# Mutating a minibinder against a transglutaminase-like domain

The target is a transglutaminase-like domain-containing protein from Bacillota.

Target sequence: MRNQDIYDIAETFRAAILEAKYNRKFDRSDRMSNFPGGCCDDSCDLLAYYLFTTYDINTKQGNGIYRDNNPNNTTNHAWLVMDDGTIIDITINQFEFFSKYAEGVYVGKENSFYKHLEDYRIYENYDIMQDARLWNDYQIIMSSIVR

Starting binder: MASEEEVRAVRELARRVLEELGGGADYSSPEGSSKSDEELREELKVVIAIFEAVLKAMKAVGLFDSPEDKAVMRLLSKAAHQLQFLRARARAAQ

Folding the sequences together gives this model.
């Protein structure tokens, strides 16, 4: 599958999250209600399930600590990575490095942004079926993907 | 170079932290909670500091990327994102 196809899939899912947020479908106490802020790992968990169950695309979750010259910007960042090393990231618009990406989606090779994250780890996807909040969020998002 | 005893002690510390503080795996606000957002933010700051200290200790004794290390890192990530969410909500209310 080409990177453009993966990009279009991820963009469709991201757009469904935004539609659900705009229509206030997420509970106000759910951090998904403030997407993309404060929910990059939740977004990865949800997207990974979509990629696997709808398109048979396997991913793992990458995680690392983002730091710059402002300590208030320190945060844990999460993204998806395919077996061939392709990165899929739908919460990039919070970082200046990605300021040229108007759509908020990155699909491509590991660039210097990811290489410079501290304490970089890759681990298995979280099972959203075991998390009532995320499972409910997934149902909401899928209702927004109705064609 | 850490002794075997130091490694064992730090691994046990990590396991205790996971047991005591890992009960809210996603750190989202539970329904029916009487705690204010401010109280939750302060609790999250303490929990995050504990996780950061444990991760630092594990790295120092060579336990980086161990199962315990990954589990604590995941909890840190969830807690940090919840704190970021509560901070964003507070700014929007001003």
């Amino acid at each position: 599958m080409r990177n453009q196809d993966i990009y279009d899939i991820a963009e469709t899912f991201r757009a469904a999250i935004l539609e659900a947020k705009y229509n206030r479908k997420f509970d106000r106490s759910d951090r998904m209600s403030n997407f993309p802020g404060g929910c990059c790992d939740d977004s990865c968990d949800l997207l990974a399930y979509y990629l696997f169950t709808t398109y048979d695309i396997n991913t793992k979750q990458g995680n690392g600590i983002y730091r710059d010259n402002n300590p208030n910007n320190t945060t844990n960042h999460a993204w998806l990575v395919m077996d061939d090393g392709t990165i899929i990231d739908i919460t990039i618009n919070q970082f200046e490095f990605f300021s040229k990406y108007a759509e908020g989606v990155y699909v491509g090779k590991e660039n210097s942004f990811y290489k410079h994250l501290e304490d970089y780890r890759i681990y298995e996807n979280y099972d959203i079926m075991q998390d009532a909040r995320l499972w409910n969020d997934y149902q909401i998002i899928m209702s927004s993907i109705v064609r | 170079m850490a002794s075997e005893e130091e490694v064992r002690a730090v691994r046990e510390l990590a396991r205790r932290v996971l047991e005591e503080l890992g009960g809210g795996a996603d750190y989202s606000s539970p329904e029916g909670s009487s705690k204010s957002d401010e109280e939750l933010r302060e609790e999250l700051k303490v929990v995050i500091a504990i996780f950061e200290a444990v991760l630092k200790a594990m790295k120092a004794v060579g336990l980086f990327d161990s199962p315990e290390d990954k589990a604590v890192m995941r909890l840190l990530s969830k807690a940090a994102h919840q704190l970021q969410f509560l901070r964003a909500r507070a700014r929007a209310a001003q």

All structures and binding changes here are computational predictions, not measurements.

## Lys59His

Lys59, in the binder's second helix, forms a salt bridge with target Asp119. The predicted interaction suffers badly with Lys59His. The variant cannot be placed reliably on the target, perhaps because histidine, shorter and mostly uncharged, cannot sustain the bridge.

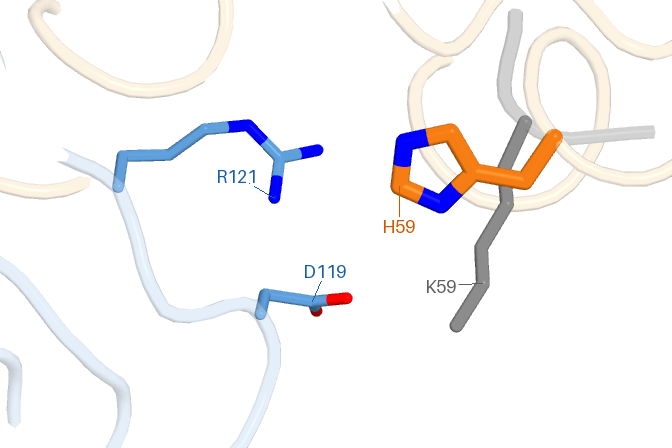
Lys59His near target Asp119 and Arg121, with the old side chain gray, the new one orange and target residues blue. Throughout, dashed lines are the polar contacts of just the one model drawn; some don't hold up in repeat predictions, and the text doesn't count them.

## Ala88Met

Ala88, in the binder's third helix, only grazes target Asn34. I'd call Ala88Met a loser for predicted binding. Methionine packs against target Asn34 and Gly37, but binder Ser77 loses its hydrogen bond to target Asp41, so the bulk may displace the helix.

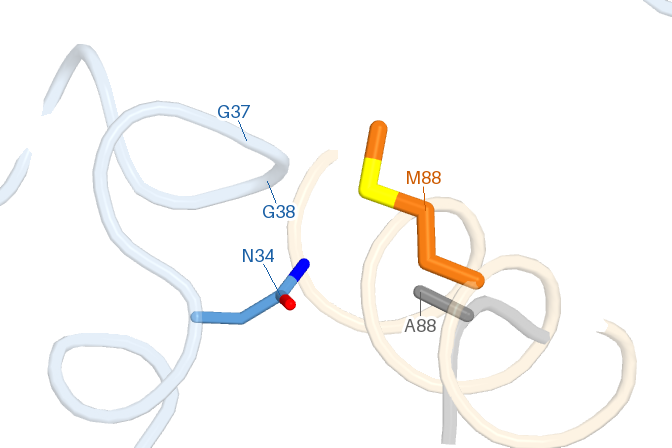
Ala88Met beside target Asn34, Gly37 and Gly38.

## Asp26Leu + Asp65Asn

In the binder's loops, Asp26 bonds through its backbone to target Arg31 and pairs with Arg133 near the like-charged Asp131, while Asp65 brushes target Arg121. The variant is predicted to engage the target more strongly and becomes the baseline.

Leu26 makes no lasting contact, binder Tyr27 takes over the backbone bond, and Asn65 remains marginal. Shedding negative charge may suit this acidic site, but neither mutation is tested alone.

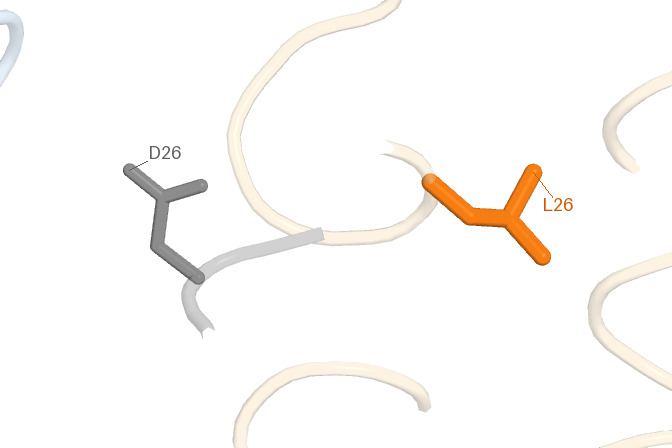
Asp26Leu, with the old binder overlaid on the new pose and no target residue near enough to draw.

## Ser77Asn + His81Gln

On the third helix, binder Ser77 hydrogen-bonds to target Asp41 and Asn63. Binder His81 rests against target Gly38, Cys40 and Asp41 and bonds to the Asn76 backbone. The variant loses much of its predicted affinity.

Asn77 bonds to target Asn63, Asn76 and Tyr123 but not Asp41, while Gln81 reaches the Cys40 and Asp41 backbone. Losing serine's bond may be the cost, though the paired mutations leave this uncertain.

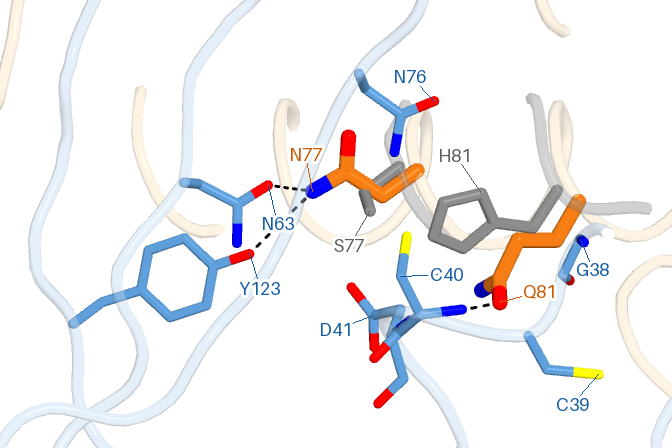
Ser77Asn + His81Gln among target Cys40, Asp41, Asn63, Asn76 and Tyr123.

## His81Asn

The binder is altered by His81Asn alone, removing the ring that lies against target Gly38, Cys40 and Asp41. Its modelled grip tightens, making this the baseline. Asn81 still meets Gly38 and hydrogen-bonds to the backbone of Cys40 and Asp41, which probably suits a compact amide better than a ring.

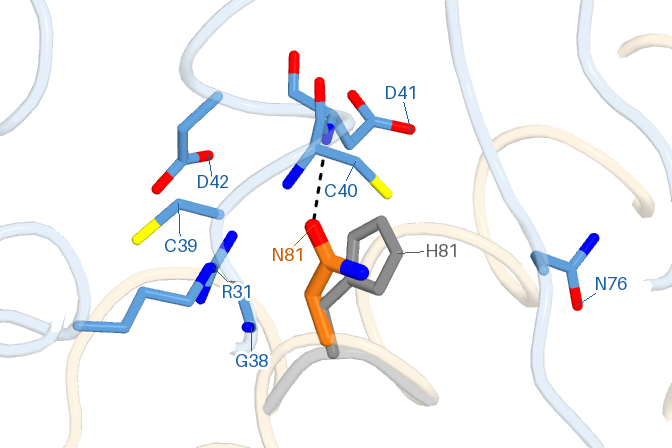
His81Asn beside target Gly38, Cys40, Asp41 and Asn76.

## Ser28Gln

Binder loop residue Ser28 skims target Arg31, Asp131 and Arg133. The computed interaction is essentially unaffected by Ser28Gln, so the baseline stands. Gln28 adds a backbone hydrogen bond to Arg133, which may merely replace one with water.

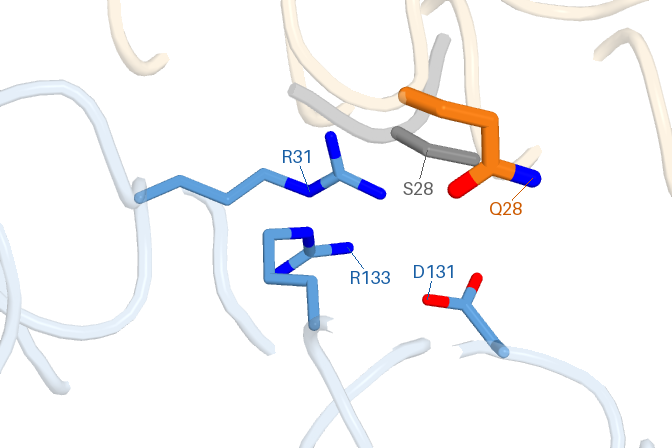
Ser28Gln near target Arg31, Asp131 and Arg133.

## Ser28Leu + Ala80Asp

The lightly engaged Ser28 now changes along with binder Ala80, a third-helix residue that grazes target Thr75 and Asn76. I'd call the pair neutral for predicted binding, and it is not kept.

Leu28 stays peripheral, while Asp80 bonds to Thr75 and the Asn76 backbone. Losses elsewhere, including binder Lys78's packing against target Tyr126, may cancel the gain.

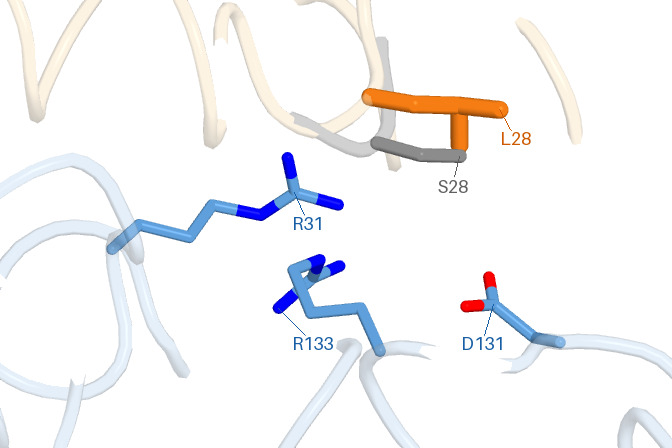
Ser28Leu near target Arg31, Asp131 and Arg133.

## Arg74Met + Phe85Ala

On the binder's third helix, Arg74 lies against target Tyr123 and bonds to the Glu124 backbone, while Phe85 covers target Ser29, Asp30, Arg31 and Asn34. The variant is expected to engage the target less strongly than the baseline.

Met74 meets Tyr123 and Tyr126 without the hydrogen bond, and Ala85 reaches only Arg31. Either the missing bond or the missing ring could be responsible.

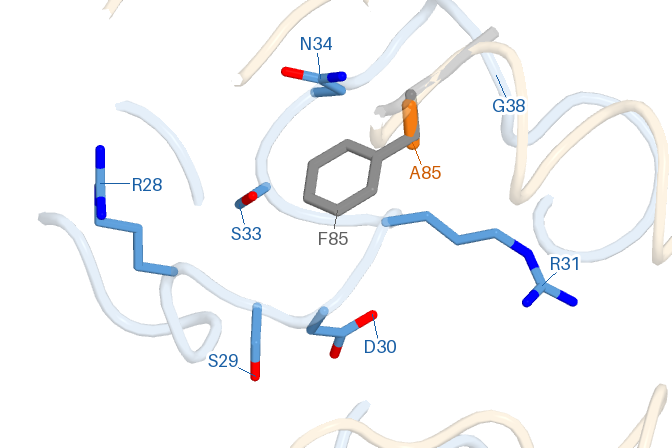
Phe85Ala facing target Ser29, Asp30, Arg31 and Asn34.

## Phe85Asn

Here the binder's Phe85, spanning that same patch, changes alone. The Phe85Asn variant loses predicted affinity sharply. Asn85 touches target Arg31 and bonds to its backbone, apparently a poor substitute for broad aromatic packing.

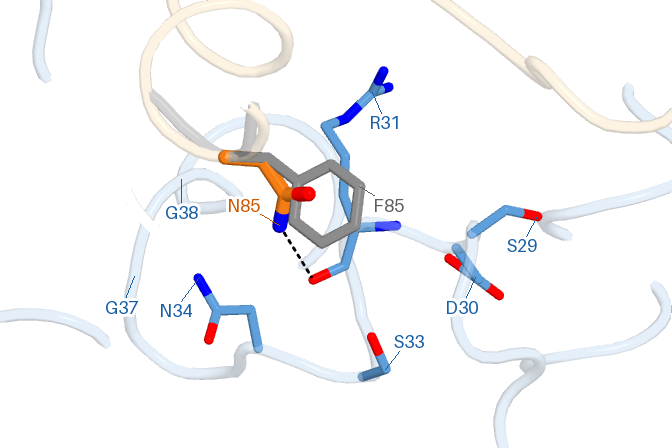
Phe85Asn facing target Ser29, Asp30, Arg31 and Asn34.

## Phe64Met + Phe85Tyr

Binder loop residue Phe64 leans on target Asp119 and Arg121, while Phe85 covers the patch around target Arg31. The modelled interaction is about unchanged, and the baseline stays.

Both replacements preserve the packing, which probably explains the tolerance. Tyr85 also bonds to the backbone of target Arg28, with no net benefit for the pair.

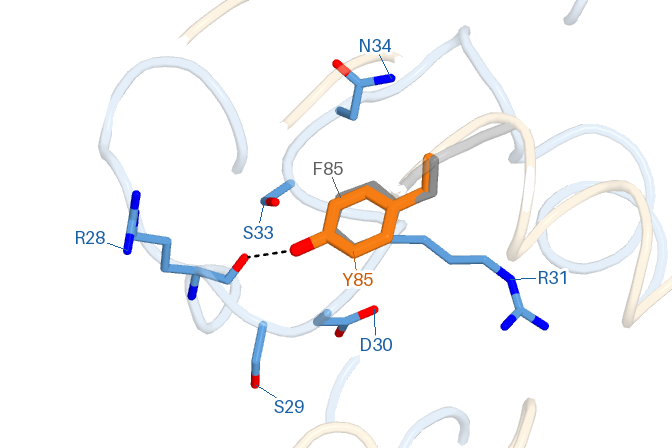
Phe85Tyr beside target Arg28, Ser29, Arg31 and Asn34.

## Ala88Thr

Binder Ala88, just within reach of target Asn34, becomes threonine. I'd expect Ala88Thr to be a loser for binding. Thr88 gains no real contact, and binder Leu76 and Ser77 stop packing against target Asn76. As with methionine, a larger side chain may disturb how the helix sits.

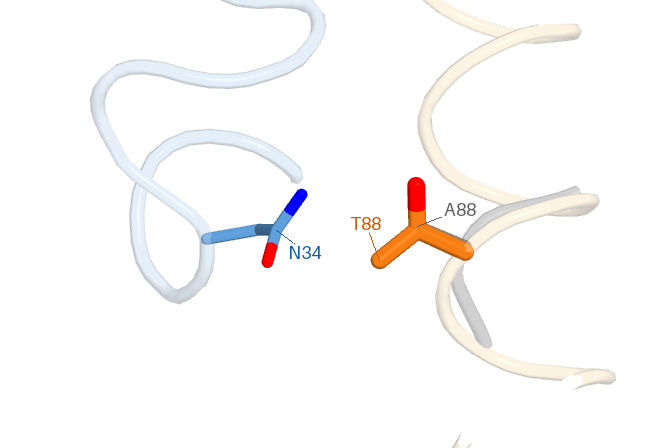
Ala88Thr next to target Asn34.

## Asn81Tyr + Arg89Tyr

Binder Asn81 bonds to the target backbone at Cys40 and Asp41, while Arg89, farther along the helix, brushes target Arg28 and Ser29. The variant is predicted to engage far less strongly than the baseline. No trustworthy bound arrangement emerges. Crowding by Tyr81 is plausible, but Tyr89 may contribute.

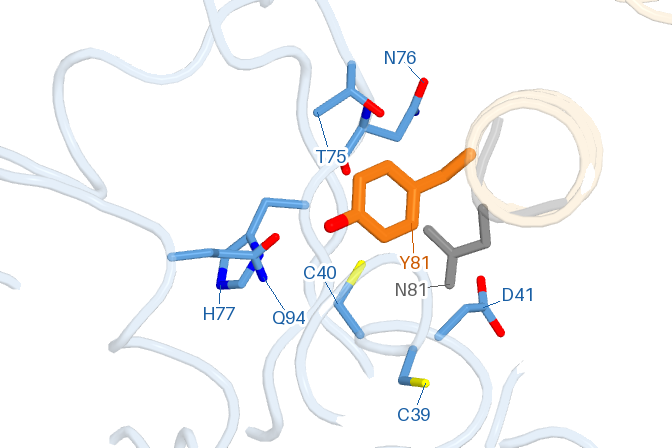
Asn81Tyr overlaid on the earlier pose, near target Cys40, Asp41, Thr75 and Asn76.

## Asn81Val

Asn81Val removes the binder amide that bonds to target Cys40 and Asp41. The variant loses a great deal of computed affinity. Its placement is uncertain, but valine's side chain cannot hydrogen-bond and may leave that target backbone unsatisfied.

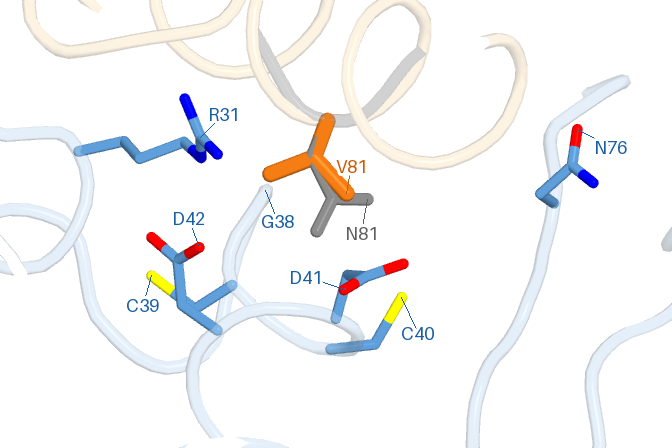
Asn81Val overlaid on the earlier pose, near target Gly38, Cys40 and Asp41.

## Glu31Thr

The binder is altered by Glu31Thr, removing a negative loop charge near target Asp27. Its predicted grip stays about as it was, and the mutation is dropped. Thr31 finds no stable partner, and the repulsion it relieves is probably weak.

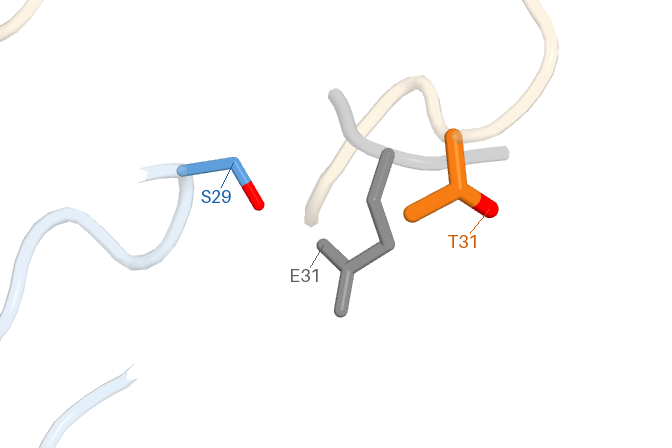
Glu31Thr near target Ser29.

## Leu26Asp + Ala80Gln

Binder Leu26, which has no steady partner, reverts to aspartate, while Ala80, skimming target Thr75 and Asn76, becomes glutamine. The predicted interaction benefits, and this variant becomes the baseline.

Asp26 regains its backbone bond to target Arg31 and salt bridge with Arg133, and binder Met73 gains packing against target Gly64 and Ile65. Gln80 makes only glancing contact. The bridge may help, but Asp26 has now been both removed and restored in improving pairs, so the contacts cannot settle the credit.

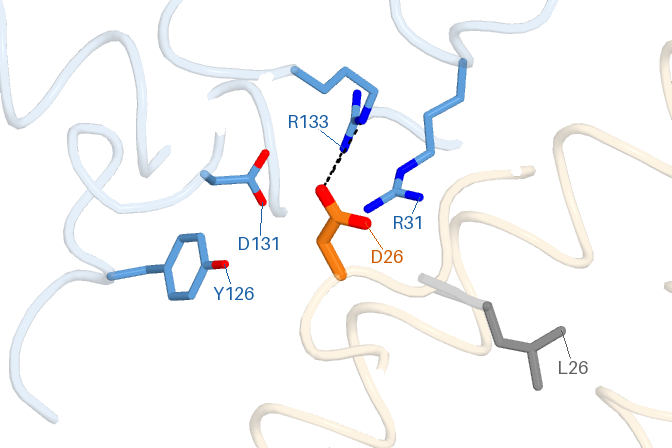
Leu26Asp, with the old binder overlaid on the new pose, near target Arg31, Asp131 and Arg133.

## Phe64Asn + Gln82Met

Binder Phe64 rests against target Asp119 and Arg121, and Gln82, on the third helix, hydrogen-bonds to target Arg31. I'd call this pair a heavy loser for modelled binding. Asn64 disengages, and Met82 touches Arg31 without bonding. Either loss could account for the drop.

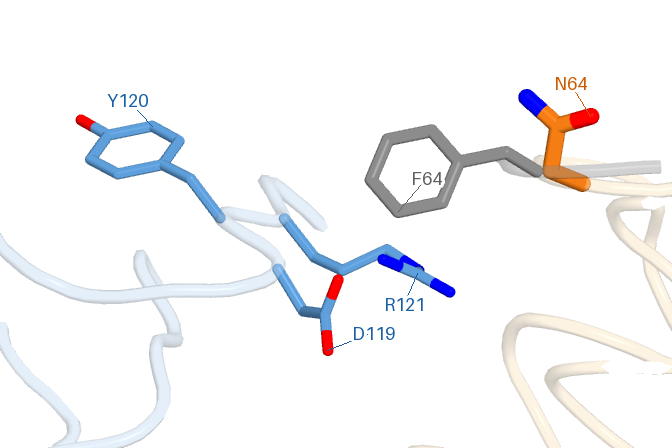
Phe64Asn near target Asp119, Tyr120 and Arg121.

## Asp26Phe + Phe85Lys

Binder Asp26 pairs with target Arg133, and binder Phe85 covers the patch around target Arg31. The variant is predicted to engage far more weakly than the baseline. It has no dependable bound structure. Trading the ring for a positive charge near Arg31 may hurt, as may losing the salt bridge.

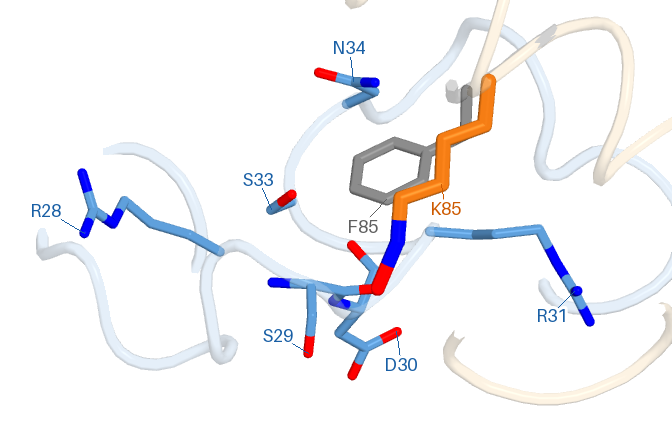
Phe85Lys near target Arg28, Asp30, Arg31 and Asn34.

## Asn81Gln

Binder Asn81 touches target Arg31 and Gly38 and bonds to the Cys40 and Asp41 backbone. The Asn81Gln variant roughly keeps its predicted affinity and is not adopted.

Gln81 retains those bonds and adds others to target Asp42, suggesting that the amide matters more than its reach. This points to Ser77Asn as the likelier problem in Ser77Asn + His81Gln, although the backgrounds differ.

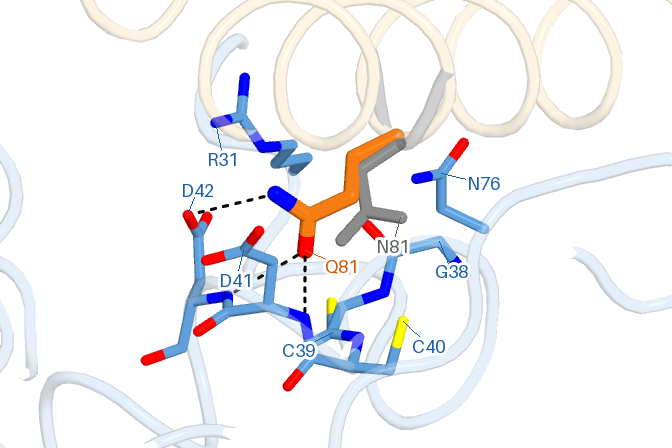
Asn81Gln beside target Gly38, Cys40, Asp41 and Asp42.

## The final design and what the target wants

The best design comes from the Leu26Asp + Ala80Gln variant. It differs from the start by Asp65Asn + Ala80Gln + His81Asn and is predicted to bind far better.

Final binder: MASEEEVRAVRELARRVLEELGGGADYSSPEGSSKSDEELREELKVVIAIFEAVLKAMKAVGLFNSPEDKAVMRLLSKAQNQLQFLRARARAAQ

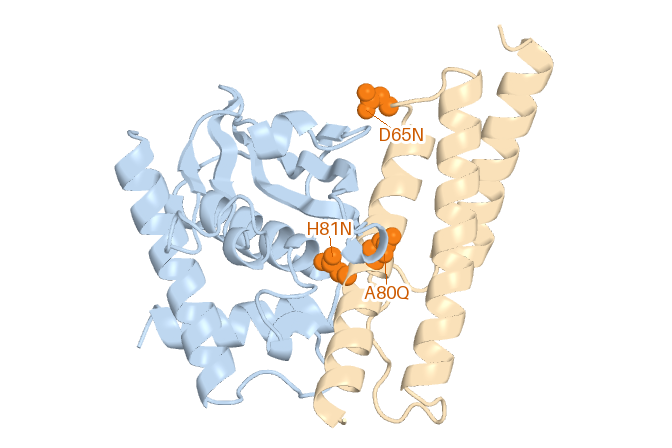
The final complex, with the target pale blue, the binder pale orange and side chains that differ from the start as orange spheres.

The binder's third helix carries most of the interface. The predictions favor an amide at position 81 to meet the target backbone at Cys40 and Asp41, an aromatic ring at 85, alanine at 88 and probably serine at 77. Binder Lys78 bridges to target Asp41, Asp42 and Asp45, and binder Met73 packs broadly, though neither is varied. Hydrogen bonds from binder Arg74 and Gln82 may be worth preserving, on evidence from paired mutations only.

Outside that helix, the predictions favor lysine at 59 opposite target Asp119, and probably a large nonpolar side chain at 64. Binder positions 28 and 31 tolerate the changes tried, while 26 remains unresolved. The substitutions to avoid are histidine at 59, valine and probably tyrosine at 81, nonaromatic residues at 85, and added bulk at 88.